# Mutating an antibody Fv against a Brachyspira TPR domain

The site on this Brachyspira TPR domain-containing protein posed a mixed chemical problem. Its helices exposed aromatic and aliphatic side chains among amides, acids and bases, so a binder had to cover nonpolar surface while accommodating nearby polar groups.

Target: MTEELRTRIEKLIEEKHFEEAIKLCDEAIEKYDKDEDAYFLKANCYFELEDYNAAIENLNKVIELNPNSEKAYFNRAISKAKSEMYEEAIKDYDKAIELNSNDEVYYINRGVSKSNLERYVSNTSNRPSHNSE

Starting Fv: VH: DVQLQESGPSLVKPSQTLSLTCSVTGDSITSDFRSWIRKFPGNRLEYMGFVYYFGFTLYNPSLKSRISITRDTSKNQYYLDLNSVTTEDTATYYCANSGFAYWGQGTLVTVSA VL: DIVLTQSPATLSVTPGNSVSLSCRASQSVESLLHWYQQKSHESPRLLIKYAKKLASGIPSRFSGSGSGTDFTLSINSVETEDFGMYFCQQLGSSPLTFGGGTKLEIK

The two are predicted to dock like this:
Amino acid sequence: MTEELRTRIEKLIEEKHFEEAIKLCDEAIEKYDKDEDAYFLKANCYFELEDYNAAIENLNKVIELNPNSEKAYFNRAISKAKSEMYEEAIKDYDKAIELNSNDEVYYINRGVSKSNLERYVSNTSNRPSHNSE
Amino acid sequence: DVQLQESGPSLVKPSQTLSLTCSVTGDSITSDFRSWIRKFPGNRLEYMGFVYYFGFTLYNPSLKSRISITRDTSKNQYYLDLNSVTTEDTATYYCANSGFAYWGQGTLVTVSA
Amino acid sequence: DIVLTQSPATLSVTPGNSVSLSCRASQSVESLLHWYQQKSHESPRLLIKYAKKLASGIPSRFSGSGSGTDFTLSINSVETEDFGMYFCQQLGSSPLTFGGGTKLEIK
């Protein structure tokens, strides 16, 4: 997408007009269905709307288009963690760390998921904990 | 280059909300996550939490019901709100970047009747 | 919560001598440990990342070692500007925690 369109979408996100931002992302994708930035911004909007499954699906597309995007793996990890998919989140954090070992945010958030996984396991499989983050 | 600066009241009464601003220059606050840390009398440091560029937050569980960290990207600022303060919240408050390489100068907030 | 225990609480040294500061974690944090210096009326200054990596702009007389639960910050040939507080911080488990600090002071 153009820098002008990216700026417009980012302004809508800042103003919390997430559905409008998604619409502009969809228009960019209709024009070019390999627009990595459009899928990335769309995923961020779905995360803000607490639709973590939709966020994950769009980040899957980002990673398909760019397998070396450490930020996409990180954002997919936090979306998975919000869905209490802690083991899968840790795998995505580990991939982000493999691609960039110098970003503290990846380690910090992996630690959160490890702690939540430990608590989940010790509380037994009969009592799943949701929304613990 | 990159600079962070805390601002806000130096005196807050018990039961009120402590509100601080971190102003960032030389970097966009959308480039990484943004943290708040505080230092109590007696040199004890406590990590309070962060906000990430699309609204994701992580709070210290000891503060979860009282803390809110928010941002305004148009002003390149992020904020700390700590509700229902007591004298135990008297501390020097710092903002910092995700790498902890850049810190504000710190602002002392005293909670006193 | 992971408790970081720093020792000694106070360390007196004559400039030119070398020192080592200890940080012990209540459980393993792997290598996810940072070291900071804080002088009076200043903000913390990042010295060492990930137990062993020297932060940008930090003099080579500072070094870090250790992994798991036992960590050491070494200062070779202490200079007068090095006096102040030193803190360790773990990033391996939530919540992030700091040690209680070691005060480095002139003997």

All structures and binding outcomes came from computation, not measurement. Numbering is sequential along each chain. Binder residues are marked heavy or light, and unmarked residues belong to the target. Each mutant was compared with the baseline, the best design up to that point.

## 1. Heavy F56Y + light L91I + light S93Y + light L96V

In silico, affinity improved over the starting design, and this mutant became the baseline. Heavy Tyr56 stayed against Phe47 and Ile78, left Lys82 and added a hydrogen bond to Asn109. Light Tyr93 reached Lys114, light Ile91 exchanged Ile108 for Tyr107, and light Val96 remained on Ile108. The added contacts plausibly helped, although no mutation was isolated.

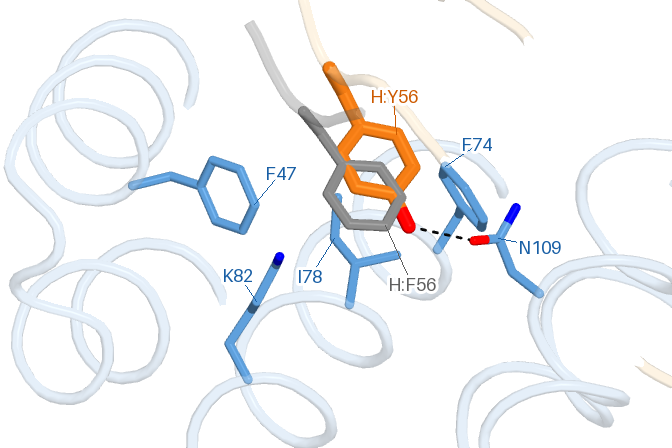
Heavy F56Y near Phe47, Ile78 and Asn109, with the old side chain gray, the new one orange and target residues blue. Each close-up shows one of several predicted models, with close polar atoms joined by dashes; the description keeps to bonds found in a majority of the models.

## 2. Heavy Y56W + light S94D

After these mutations, the modelled binder held the target more loosely than the baseline did. Heavy Trp56 kept the Asn109 hydrogen bond but shifted its packing from Asn109 to Lys82. Light Asp94 gained backbone hydrogen bonds with Ser115 and Arg119, yet placed a charge beside nonpolar Val112, a possible cost.

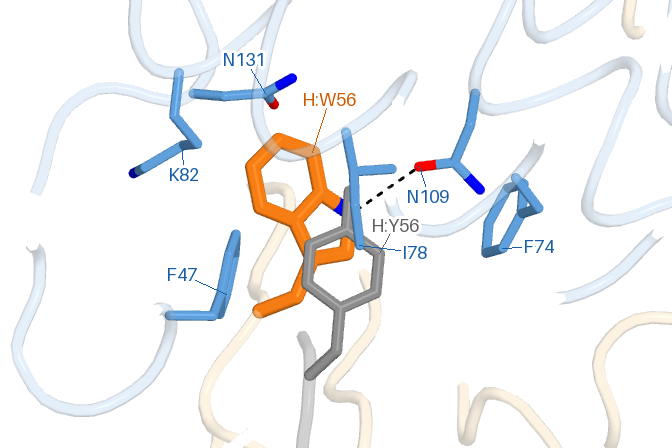
Heavy Y56W near Phe47, Ile78, Lys82 and Asn109.

## 3. Heavy F54Y + light L32M

This mutant behaved as a compromised binder in the prediction. Heavy Tyr54 exchanged Asn75 for Asn44, perhaps to accommodate its hydroxyl, which found no hydrogen bond. Light Met32 lay on Tyr107 as leucine had, but nearby light Glu30 lost its salt bridge to Arg110.

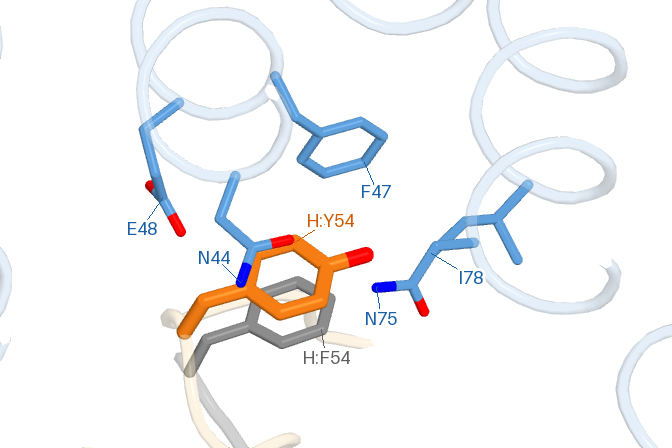
Heavy F54Y near Asn44, Phe47, Asn75 and Ile78.

## 4. Heavy G99A + light Y93W

Predicted binding was preserved, and the baseline stood. Heavy residue 99 still only grazed Glu104. Light Trp93 extended from Lys114 to Ser115 and Glu118, so there appeared to be room for a larger ring without an evident benefit.

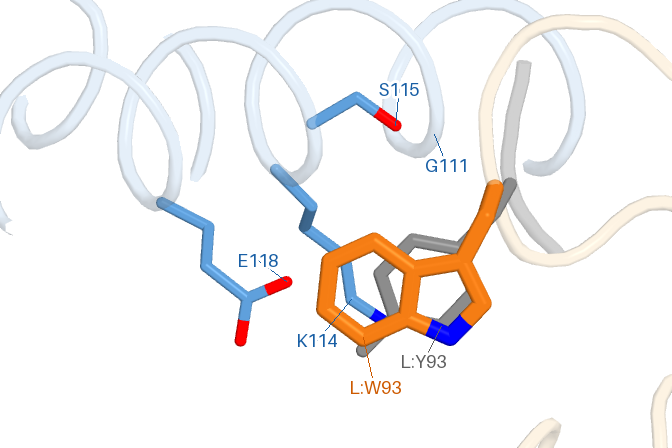
Light Y93W near Lys114, Ser115 and Glu118.

## 5. Heavy G99K + light Y50T

With these mutations, the target was expected to be held more weakly. Light Tyr50 had covered Glu104 and Tyr107, whereas the short threonine made no lasting contact. Heavy Lys99 merely brushed Asn102 and Glu104. A new salt bridge from light Lys49 to Glu104 apparently did not compensate.

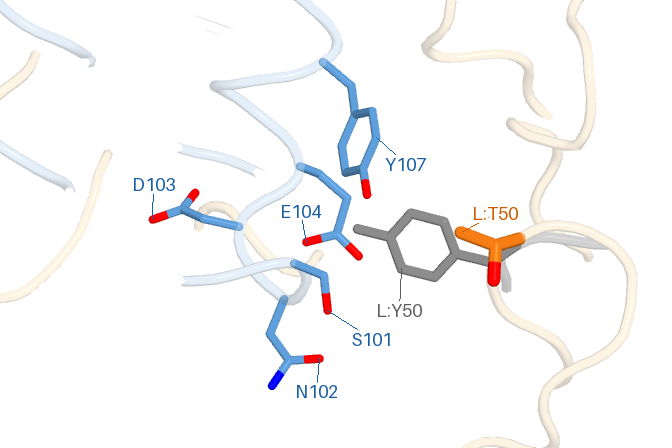
Light Y50T near Glu104 and Tyr107.

## 6. Heavy Y56F + light K53R + light I91S + light S94I

Here the mutations lowered computed binding. Heavy Phe56 lacked the hydroxyl that had bonded to Asn109, and light Ser91 exchanged Tyr107 for Ile108 while offering less nonpolar surface. These losses may have outweighed the new hydrogen bond from light Arg53 to Asn102. Light Ile94 stayed on Val112.

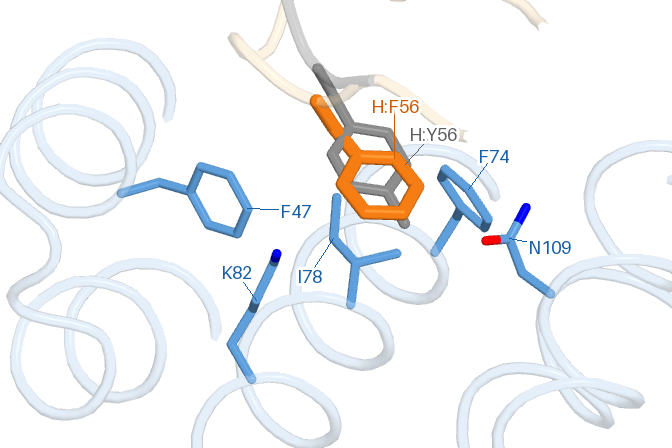
Heavy Y56F near Phe47, Ile78 and Asn109.

## 7. Light H34G + light Y50Q + light I91K + light G92Q

In silico, affinity declined relative to the baseline. Light Gln50 hydrogen-bonded to Tyr107 and the Ser101 backbone but left Glu104, with which light Lys91 formed a salt bridge. Light Gly34 lost histidine's marginal contact, and light Gln92 only skimmed the target. The new polar bonds may not have repaid the cost of shedding water.

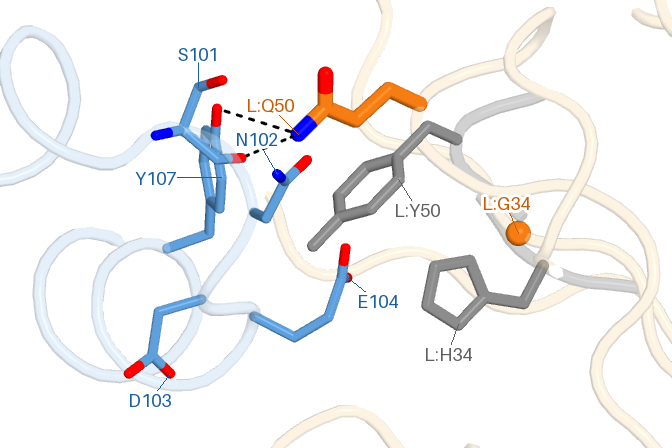
Light Y50Q + light H34G near Ser101, Glu104 and Tyr107.

## 8. Heavy S98G + light K53T

After this pair, the modelled binder held the target more tightly and became the new baseline. Heavy residue 98 grazed Glu104 before and after, and light Thr53 gave up lysine's faint contact with Asn102, so direct contacts did not explain the gain. Elsewhere, heavy Arg71 paired with Glu14 and light Ile91 reached Ile108, suggesting a subtle repositioning.

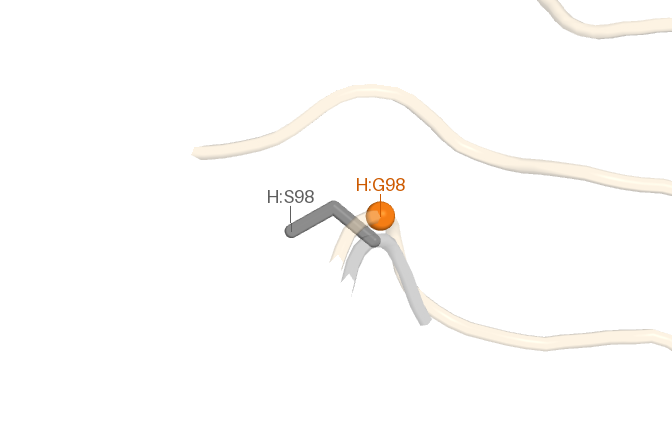
Heavy S98G, with no target residue near enough to be drawn.

## 9. Heavy F50M + light Y50W

The mutant was predicted to bind on par with the baseline and was not kept. Light Trp50 retained Glu104 and Tyr107 and added Asn102, consistent with this position suiting an aromatic ring. Heavy Met50 lost phenylalanine's packing on Val105, possibly cancelling a gain.

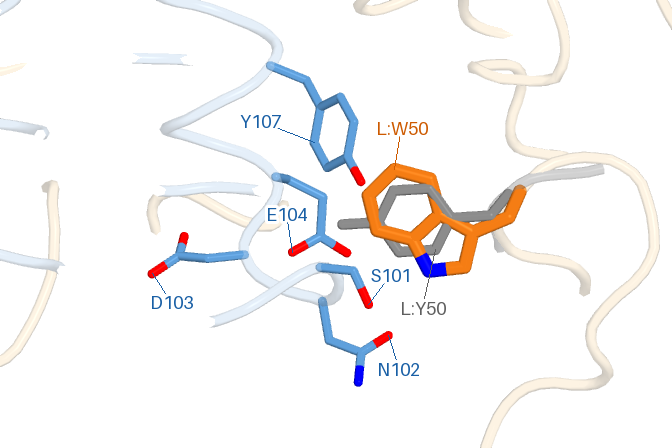
Light Y50W near Asn102, Glu104 and Tyr107.

## 10. Heavy L58D + heavy G98S + light Y93S + light V96I

Predicted binding was diminished. Heavy Asp58 lost leucine's nonpolar contact with Val112. Light Ser93 rested on Gly111, giving up tyrosine's packing on Lys114 and its hydrogen bond to Glu118. Light Ile96 stayed on Ile108, and heavy Ser98 remained peripheral. Reduced coverage of the helix was a plausible cause.

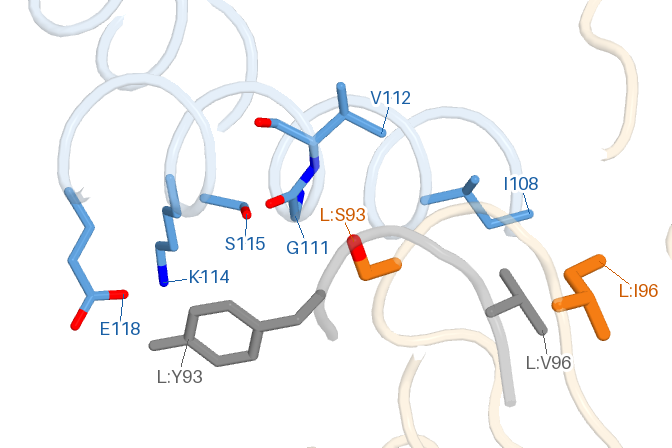
Light Y93S + light V96I near Ile108, Lys114 and Glu118.

## 11. Heavy Y52Q + light G92D

This pair was expected to weaken the hold on the target. Heavy Gln52 kept Phe74 but lost the ring's contact with Val105. Light Asp92 formed salt bridges with Arg110 and Lys114 while light Glu30 lost Arg110, so the two acids may have competed.

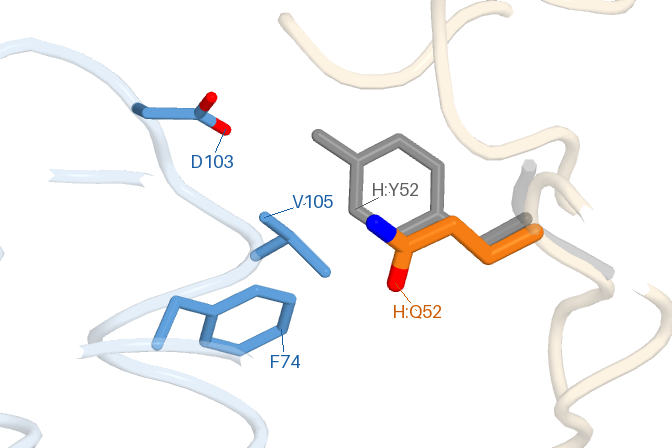
Heavy Y52Q near Phe74 and Val105.

## 12. Heavy Y52Q + light S94A

Here too, the mutations lowered computed binding. Heavy Gln52 again lost Val105, and light Ala94 kept Val112 but lacked the backbone hydrogen bonds with Gly111 and Ser115. Two declines sharing heavy Y52Q pointed to the tyrosine's value, although that mutation was never tested alone.

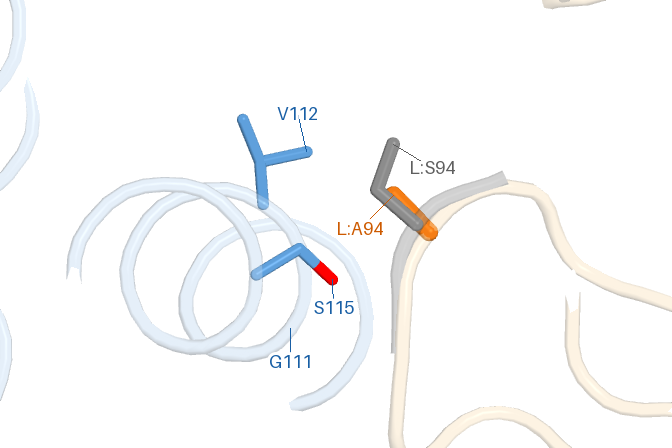
Light S94A near Gly111, Val112 and Ser115.

## 13. Heavy F33Q + light G92D

In silico, affinity matched the baseline, which was retained. Heavy Gln33 kept Val105 and traded packing on Glu104 and Ile108 for a hydrogen bond to Asn109. Light Asp92 again bridged Arg110 and Lys114. Its tolerance here cast further suspicion on heavy Y52Q in mutant 11.

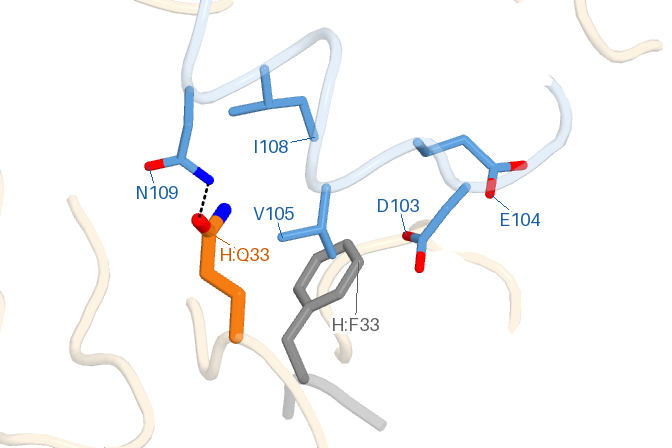
Heavy F33Q near Val105, Ile108 and Asn109.

## 14. Heavy F50L + heavy G99D + light E30R + light V96L

After these mutations, the modelled binder held the target far more loosely than the baseline did. Light Arg30 replaced salt bridges to Arg110 and Lys114 with like-charge proximity, a probable source of repulsion. Heavy Leu50 lost Val105, heavy Asp99 brought an acid to the fringe of Glu104, and light Leu96 stayed on Ile108. Their individual costs were unresolved.

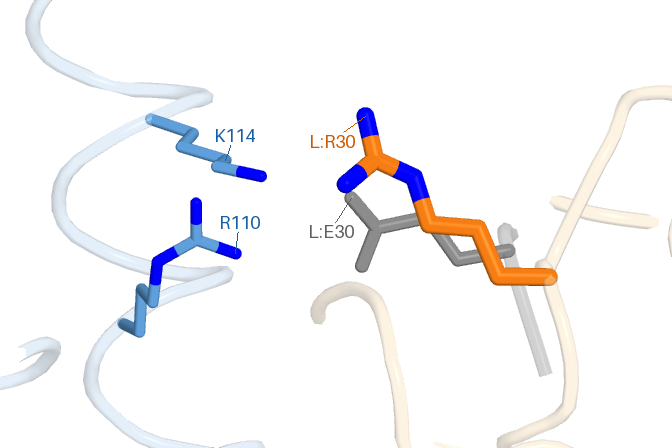
Light E30R near Arg110 and Lys114.

## Final design and site preferences

Mutant 8 was the best overall, with a confidently modelled interface and far better predicted binding than the start. It carried heavy F56Y + heavy S98G + light K53T + light L91I + light S93Y + light L96V.

Final Fv: VH: DVQLQESGPSLVKPSQTLSLTCSVTGDSITSDFRSWIRKFPGNRLEYMGFVYYFGYTLYNPSLKSRISITRDTSKNQYYLDLNSVTTEDTATYYCANGGFAYWGQGTLVTVSA VL: DIVLTQSPATLSVTPGNSVSLSCRASQSVESLLHWYQQKSHESPRLLIKYAKTLASGIPSRFSGSGSGTDFTLSINSVETEDFGMYFCQQIGYSPVTFGGGTKLEIK

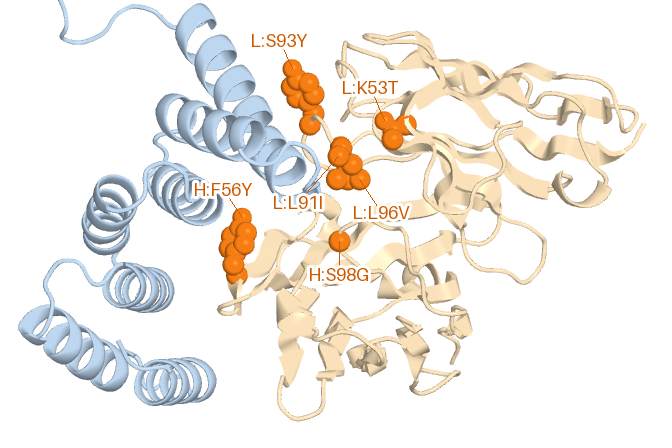
The final complex, with the target pale blue, the binder pale orange and mutated side chains as orange spheres.

The predictions, all from combined mutations, favored an aromatic heavy CDR-H2: Tyr52 on Phe74 and Val105, Phe54 on Phe47 and Ile78, and Tyr56 bonded to Asn109. On the light chain, they favored rings at 50 against Tyr107 and at 93 against Lys114, with tryptophan tolerated at both. Aliphatic side chains suited light 91 and 96 around Ile108 and heavy 58 at Val112. An acid at light 30 complemented Arg110 and Lys114, and serine remained preferred at light 94.

The predictions disfavored designs with a positive charge facing that basic pair, acids beside Val112 or charges at heavy 99. They also argued against giving up the rings at heavy 52 and light 50 and 93, even where new polar bonds appeared.